Antibody contacts on a Bacillaceae response regulator receiver domain

This site asks an antibody to bind a largely polar surface: a threonine-rich loop, a short strand and the ends of helices, with acidic residues and a few hydrophobic side chains among them. Polar groups give up water on binding, so the antibody has to supply well-placed partners in return. The target is a response regulator receiver domain-containing protein from Bacillaceae.

Target sequence: MNSLTVALIEDEPSHATLMDYHLKQIGVTVHLYTSGQAYLQEMDTFSNQLVIISDQIYAEQITDFVSELEKRSSVPMLIMTTGRQERVQTTTITIEYLHKPFSIHKFRQSVSAFLDDTLITI

Starting antibody Fv: VH: EVQLQQSGAELVRPGASVKLSCTASGFTITKGYMHWVKQRPEQGLEWIGRIRPKDGETRYAPKFQDKATITADTSSNTAYLQLSSLTSEDTAVYYCTRGSYRFAAAFDYWGQGTTLTVSS VL: DIQMTQTTSSLSASLGDRVTISCRASQDINNKVNWYQQKPDGTVKLLIYYASNLYSGVPSRFSGSGSGTDYSLTISNLEQEDIATYFCQQEYDGSLTFGGGTKLEIK

This is the structural model for those sequences.
Amino acid sequence: MNSLTVALIEDEPSHATLMDYHLKQIGVTVHLYTSGQAYLQEMDTFSNQLVIISDQIYAEQITDFVSELEKRSSVPMLIMTTGRQERVQTTTITIEYLHKPFSIHKFRQSVSAFLDDTLITI
Amino acid sequence: EVQLQQSGAELVRPGASVKLSCTASGFTITKGYMHWVKQRPEQGLEWIGRIRPKDGETRYAPKFQDKATITADTSSNTAYLQLSSLTSEDTAVYYCTRGSYRFAAAFDYWGQGTTLTVSS
Amino acid sequence: DIQMTQTTSSLSASLGDRVTISCRASQDINNKVNWYQQKPDGTVKLLIYYASNLYSGVPSRFSGSGSGTDYSLTISNLEQEDIATYFCQQEYDGSLTFGGGTKLEIK
Repeated sequence: MNSLTVALIEDEPSHATLMDYHLKQIGVTVHLYTSGQAYLQEMDTFSNQLVIISDQIYAEQITDFVSELEKRSSVPMLIMTTGRQERVQTTTITIEYLHKPFSIHKFRQSVSAFLDDTLITI
Repeated sequence: EVQLQQSGAELVRPGASVKLSCTASGFTITKGYMHWVKQRPEQGLEWIGRIRPKDGETRYAPKFQDKATITADTSSNTAYLQLSSLTSEDTAVYYCTRGSYRFAAAFDYWGQGTTLTVSS
Repeated sequence: DIQMTQTTSSLSASLGDRVTISCRASQDINNKVNWYQQKPDGTVKLLIYYASNLYSGVPSRFSGSGSGTDYSLTISNLEQEDIATYFCQQEYDGSLTFGGGTKLEIK
């Protein structure tokens, strides 16, 4: 059984609980973080296949977070956004945006696009 | 099974242009990236560029920015490489290859290659 | 552009041998290196991604290692079908450069 691992970075507890529930329903292992800093401190401990983050947690500094993450891994990102930020530029990793407000169906669909991949082996 | 089927060999004259194609089956190209790679005889592999078919964003290696144009047609699930102002330096085998959303720059499926010969 | 150097252009080994192919980057690339096998017929396959992760379906006799600027592909228990040219490729920056290749022959 392949268990894909997702890092969910969300500081609002009710949103984190809802998203965690739906991620588990599509068969992934979830690691929850309340800040980008908390993720960066632990990211080498787990092999994550996707990072999901709200741009509001890292308000003015989402581009710095993405730049740091890209230097330290090849893990793609799904950024949940209100559309206020300019598109973040990356060199080699995928960034997708999920525009708020979104349905649970749209959330699951967006995540599943990253998990529909043949590169996962253990 | 993912497969990338490339168009046939081309023989062209210097100064002309050529458009090579790569049709995917077993995946929808909007779910990833389509890359092109050049291999000259007895030389290594050179990354040319790629397109993200979902939004049409392209990137090119600096050496190829004025040589190559990469496009995609999502309705036919096909990516294209156009090479302009051909010279003998363009004689090579050209591969299409894909990157997934999770691994945009690790090339997991490759086409069979298209031989381009530019002769005067 | 980040240069990827494979100083050994060709290498001969016997069946059952352990072979190590080296790749050096012109700067620290933080394990952002992939390894490919090109068979004599031109068929190319991904073997290793992110320095050490084995791609799906690749035999476990293949492994990757290294850090910083120095990376290696190791083939244990060499088999006839391993006759190929092996390329490293960096994904640290947008140039996505390949090494020059190491051709492996069975003697």

All structures and outcomes here are computed, and none is confirmed by experiment. Numbering runs sequentially along each chain. Antibody residues are labelled VH or VL, and unlabelled residues belong to the target. Each candidate is built from and compared with the current lead, initially the starting Fv.

With VL Y50F and VL G94I, predicted binding is stronger. VL Phe50, in CDR-L2, loses the tyrosine's hydrogen bond to the Arg72 backbone but still rests against Ser73. In CDR-L3, VL Ile94 lies against Thr92, where glycine only grazed Thr91. Added nonpolar contact may outweigh the lost bond, though neither change is isolated. This candidate becomes the current lead.

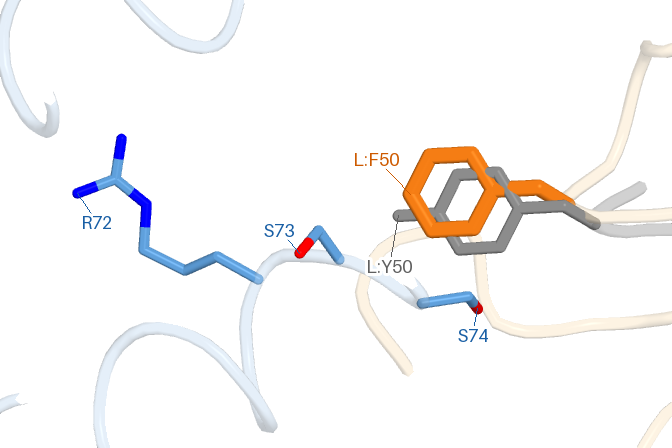
VL Y50F beside Arg72, Ser73 and Ser74, with the old side chain gray, the new one orange and target residues blue. Here and below, any dashes link polar atoms that lie close in one sampled model; the text goes by what most predictions agree on, which may be fewer bonds.

VL D93G weakens predicted binding. Aspartate and glycine alike hardly reach Thr92, but VL Glu91 loses its backbone hydrogen bond to that residue. The effect is probably indirect, through the shape of CDR-L3.

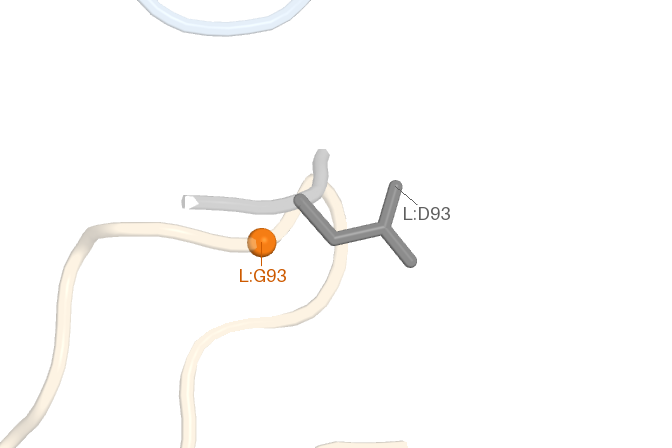
VL D93G, with no target residue near enough to draw.

Combining VH E57Y, VH Y101R and VL D93L makes the antibody much less likely to bind, by the model, which cannot place it reliably. VH Glu57 and VL Asp93 were peripheral, whereas VH Tyr101 in CDR-H3 lay against Thr94, Ala113 and Phe114. Putting a charge on that partly hydrophobic patch is a plausible cause, but the changes cannot be separated.

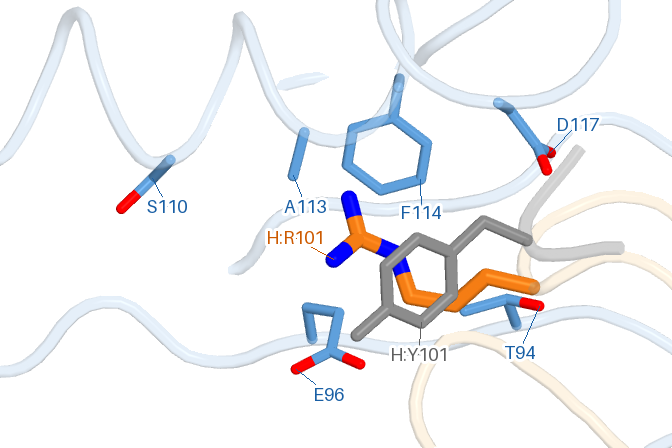
VH Y101R laid onto the earlier pose, near Thr94, Glu96, Ala113 and Phe114.

VL K32Q alone leaves predicted binding far weaker, with no dependable docked structure. VL Lys32, in CDR-L1, hydrogen-bonded to Thr92 and to the backbones of Glu70 and Ser73, where a helix ends. Carbonyls at such an end attract positive charge, which the shorter, neutral glutamine cannot offer.

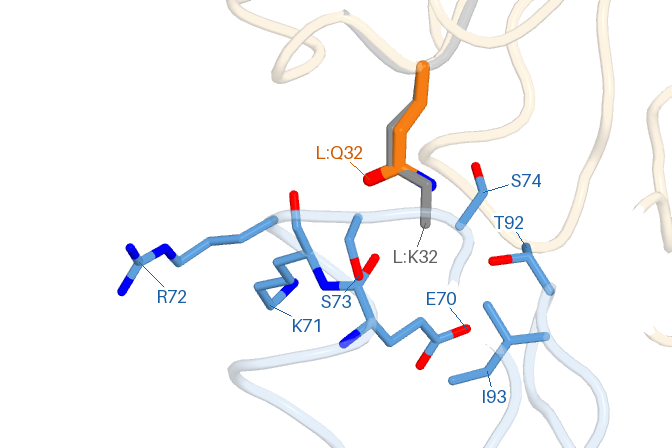
VL K32Q laid onto the earlier pose, near Glu70, Ser73 and Thr92.

For VH A104P, predicted binding is about unchanged. Alanine in this CDR-H3 position sat against Ile93, while proline only skims Thr92 through Thr94. The antibody settles differently: VH Arg102 gains a backbone hydrogen bond to Ser74, and VH Arg98 loses its bond to Thr118. The exchanges appear to cancel, and the current lead stays.

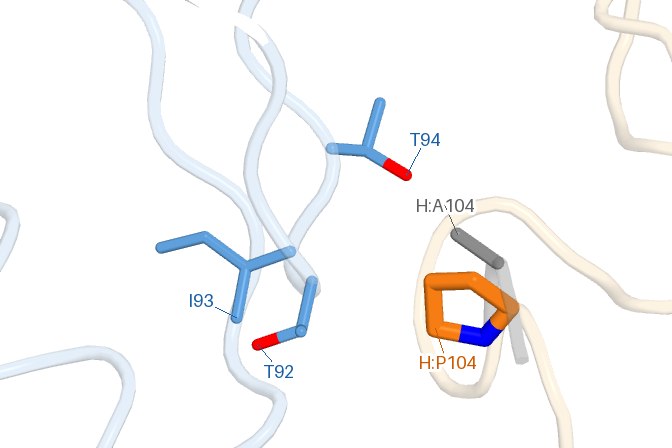
VH A104P beside Thr92, Ile93 and Thr94.

VH A104P together with VL D93G and VL I94G gives stronger predicted binding. In a shifted pose, VH Pro104 fits against Thr92 and Ile93. VL Gly93 makes no steady contact, and the restored VL Gly94 trades isoleucine's contact with Thr92 for a backbone hydrogen bond to Thr91. VH Lys31 gains a salt bridge to Asp117, and VH Arg50 bonds to the Thr90 backbone. Neither of the first two changes helped alone, so the loops may be adjusting together, although the reversion is never isolated. This is the new current lead.

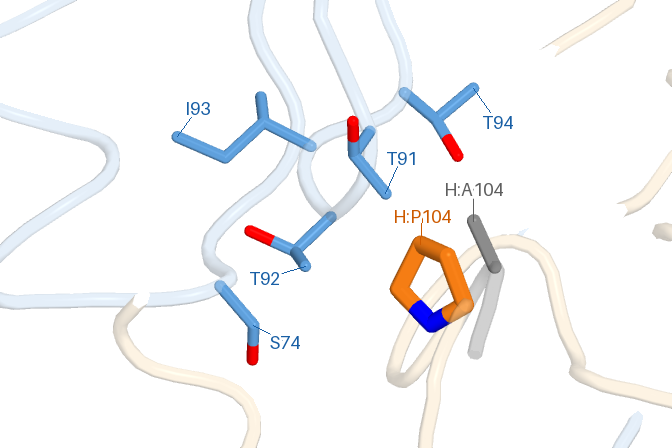
VH A104P with Ser74, Thr91, Thr92, Ile93 and Thr94.

VH R98K makes the antibody more likely to bind, by the model. At the base of CDR-H3, arginine only brushed Ile120 through Ile122, and lysine has no consistent contact. Meanwhile VH Tyr101 gains contact with Pro76 and Glu96, including a hydrogen bond to the latter. The smaller residue may let the loop seat better. The change joins the current lead.

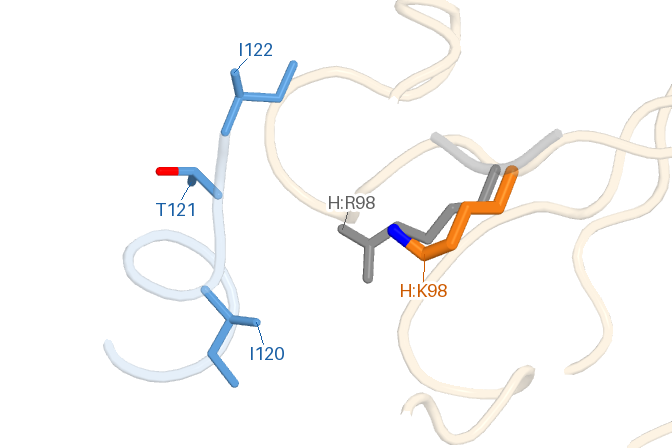
VH R98K near Ile120, Thr121 and Ile122.

On this background, VL K32Q gives much weaker predicted binding. The lysine's bonds to the Glu70 and Ser73 backbones and its contact with Lys71 give way to a glancing approach. VH Tyr101 also loses Pro76 and Glu96, suggesting that the lysine steadies the wider interface.

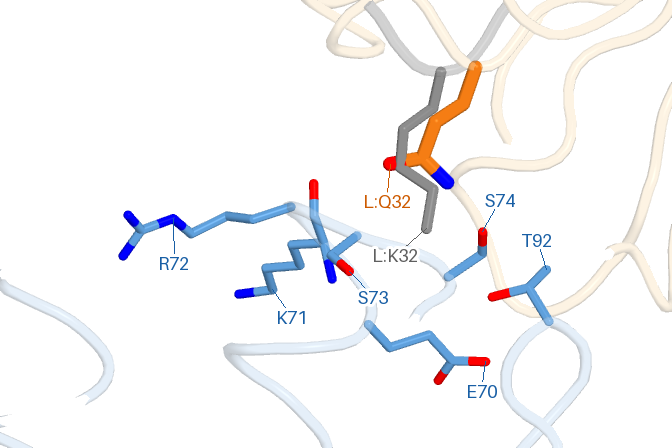
VL K32Q beside Glu70, Lys71, Arg72 and Ser73.

With VH R52N, VH R102K and VL F50Y, predicted binding drops sharply. In CDR-H2, VH Asn52 retains neither arginine's salt bridge to Glu96 nor its bond to the Ile95 backbone. VH Lys102 holds Ser74 only through its own backbone, giving up arginine's contacts with Val75, Pro76, Thr118 and Thr121. VL Tyr50 keeps Ser74 but loses Ser73. The lost arginines are the likeliest, though unproven, causes.

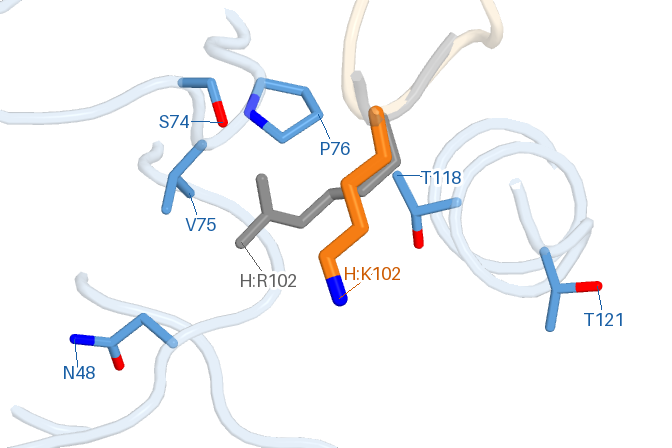
VH R102K among Ser74, Val75, Pro76, Thr118 and Thr121.

Pairing VL K32Q with VL F50Y leaves the antibody far less likely to bind, by the model. VL Gln32 again misses the backbone bonds at the helix end, and VL Tyr50 scarcely meets Ser73 and Ser74, where phenylalanine rested. The glutamine causes a large loss by itself, so this says little about tyrosine.

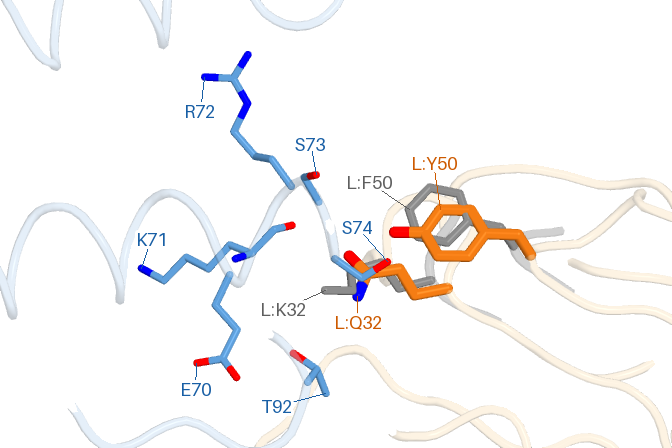
VL K32Q and VL F50Y near Glu70, Lys71, Ser73 and Ser74.

VH R50Y, VH F103N and VL K32N greatly weaken predicted binding, and the model finds no trustworthy placement. The replaced residues bonded to the Thr90 backbone, covered Ser74 and Ile122, and capped the helix end, respectively. Asparagine at VL 32 is neutral like glutamine and shorter still, but all three changes could contribute.

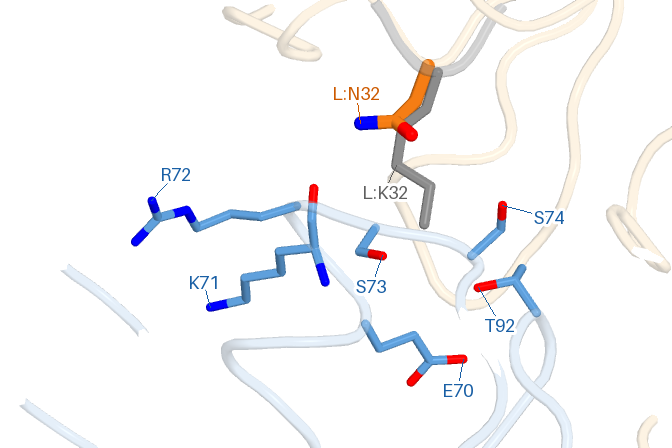
VL K32N laid onto the earlier pose, near Glu70, Lys71 and Ser73.

The candidate with VH R52N, VH Y101K and VH R102K shows far weaker predicted binding. VH Asn52 again loses Ile95 and Glu96, and VH Lys102 makes only marginal contact. VH Lys101 keeps Thr94 and forms a salt bridge to Glu96, but lacks the ring's contacts with Pro76, Asp117 and Thr118. The new charge pair apparently cannot offset the combined losses.

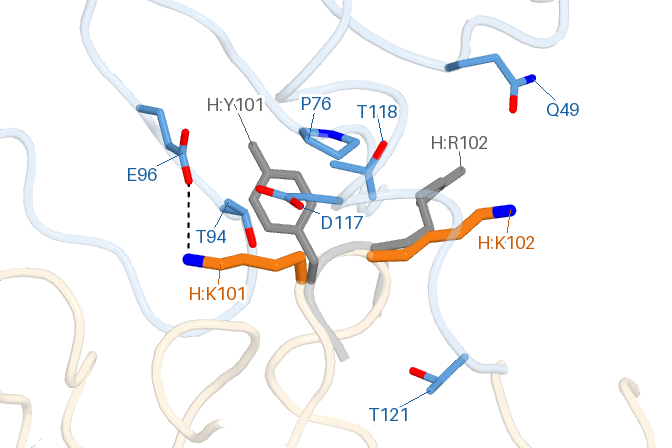
VH Y101K and VH R102K near Pro76, Thr94, Glu96 and Thr118.

With VH K54R, VH E57V and VL N30Q, the model rates binding much less likely and gives no reliable complex. VH Lys54 formed a salt bridge to Glu96, while the other two residues sat at the fringe. Arginine could in principle keep that bridge, so the contacts do not explain the result.

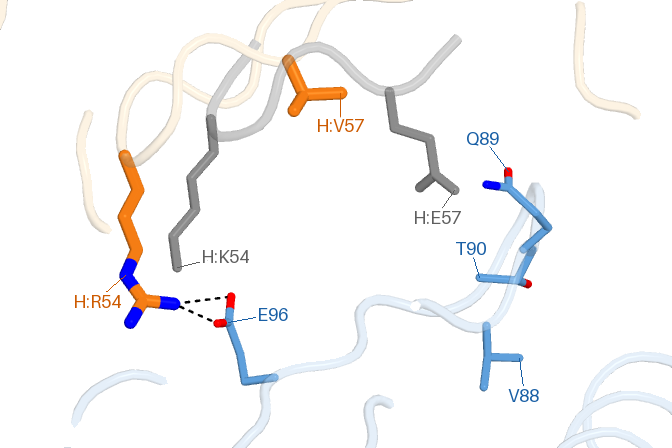
VH K54R and VH E57V near Val88, Gln89, Thr90 and Glu96.

VH P104L makes predicted binding much weaker. Leucine touches Thr92 and Ile93 just as proline did, but the antibody moves, breaking the VH Lys31 bridge to Asp117 and the VH Trp47 contact with Thr91. Since alanine and proline fared alike earlier, leucine's bulk is the more likely problem.

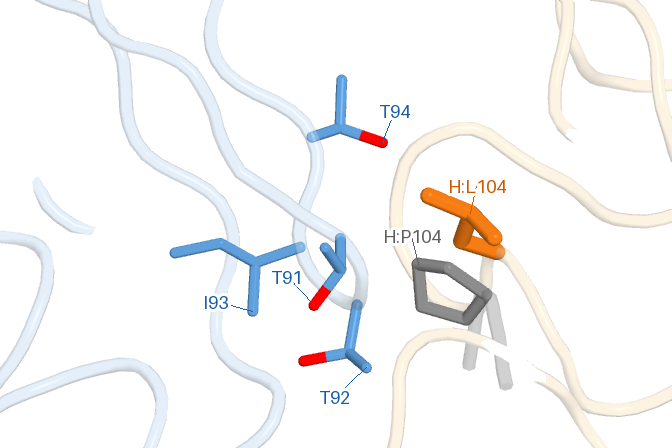
VH P104L beside Thr91, Thr92, Ile93 and Thr94.

Predicted binding is far weaker with VH R50N, VH R59H and VL Y92W. Both CDR-H2 arginines bonded to the Thr90 backbone. VH Asn50 has no stable contact, and VH His59 instead bonds to Gln89 and leans on Thr91. VL Trp92 meets Lys71 as tyrosine did. Losing the hold on Thr90 may be the main cost.

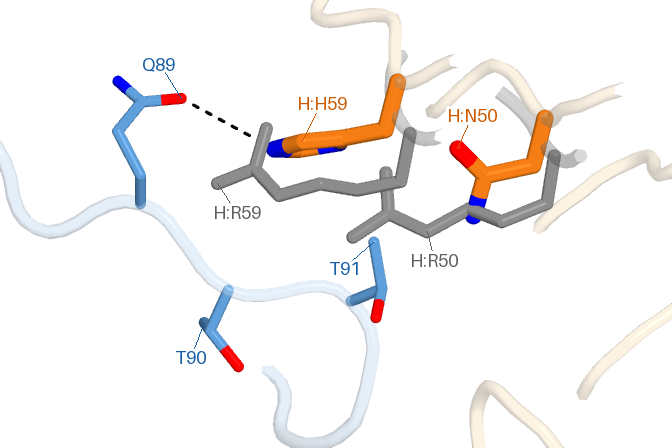
VH R59H and VH R50N near Gln89, Thr90 and Thr91.

VH R102K, VH A105G and VL G93T lower predicted binding steeply. VH Lys102 keeps Pro76 and a bond from its own backbone to Ser74, but not arginine's wider reach. VH Gly105 lacks the methyl group that touched Thr92, and VL Thr93 stays as peripheral as glycine. A looser CDR-H3 fit is a reasonable inference, with no single change isolated.

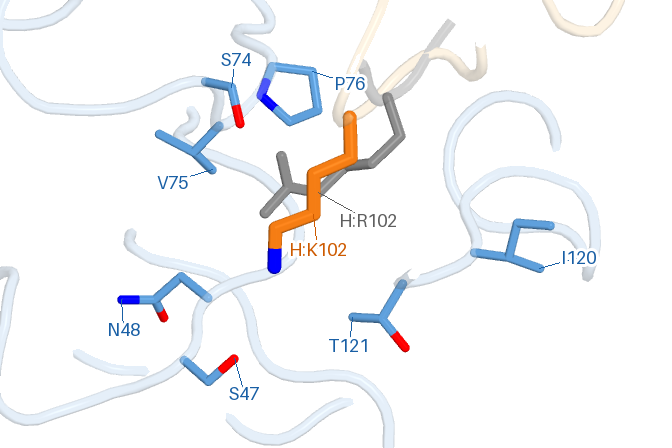
VH R102K near Ser74, Val75, Pro76 and Thr121.

With VH F103Q, VL Y92W and VL L96T, predicted binding is weaker. VH Gln103 keeps Ile122 and hydrogen-bonds to Ser74, which phenylalanine covered. VL Trp92 extends from Lys71 to Glu70 and Thr92 and adds a backbone bond to Thr91, while VL Thr96 loses leucine's contact with Thr91. The antibody repositions, and VH Trp47 and VH Arg50 lose Thr91 and Thr90, which may outweigh the gains.

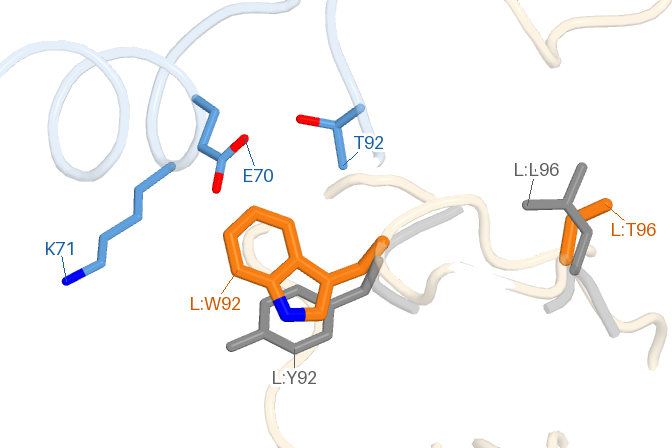
VL Y92W and VL L96T with Glu70, Lys71 and Thr92, the old binder laid onto the new pose.

The best design overall is the lead established by VH R98K, which differs from the start by VH R98K, VH A104P, VL Y50F and VL D93G. Its predicted binding is much stronger than the starting antibody's, and its modelled interface is confident.

Final antibody Fv: VH: EVQLQQSGAELVRPGASVKLSCTASGFTITKGYMHWVKQRPEQGLEWIGRIRPKDGETRYAPKFQDKATITADTSSNTAYLQLSSLTSEDTAVYYCTKGSYRFPAAFDYWGQGTTLTVSS VL: DIQMTQTTSSLSASLGDRVTISCRASQDINNKVNWYQQKPDGTVKLLIYFASNLYSGVPSRFSGSGSGTDYSLTISNLEQEDIATYFCQQEYGGSLTFGGGTKLEIK

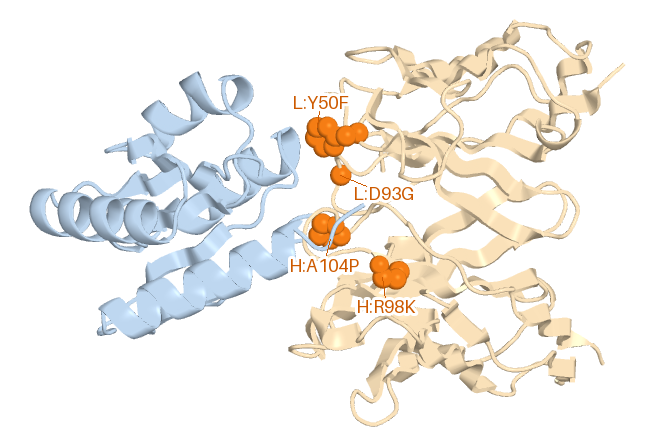
The final complex, with the target pale blue, the binder pale orange and side chains that differ from the start as orange spheres.

The predictions favor long, positive side chains aimed at this target's backbone carbonyls and acids. The clearest case is VL Lys32 at the Glu70 to Ser73 helix end, where neutral amides should be avoided. Combined changes also support keeping VH Arg50 and VH Arg59 at Thr90, VH Arg52 and VH Lys54 at Glu96, and VH Arg102 across Ser74, Val75 and Pro76. Every candidate with lysine at VH 102 fares poorly, though always alongside other changes.

Between these polar anchors, the model prefers an aromatic VH Tyr101 over Pro76, Thr94 and Glu96, with VH Phe103 and VL Phe50 around Ser74. Against Thr91 through Ile93, it favors compact VH Pro104 and VH Ala105, flexible VL Gly93 and VL Gly94 in combination with that proline, and nonpolar contact from VL Leu96. Lysine suits VH 98 better than arginine, seemingly by an indirect route. Avoid leucine-sized bulk at VH 104, and be wary of new contacts that come at the expense of the hold on Thr90 and Thr91.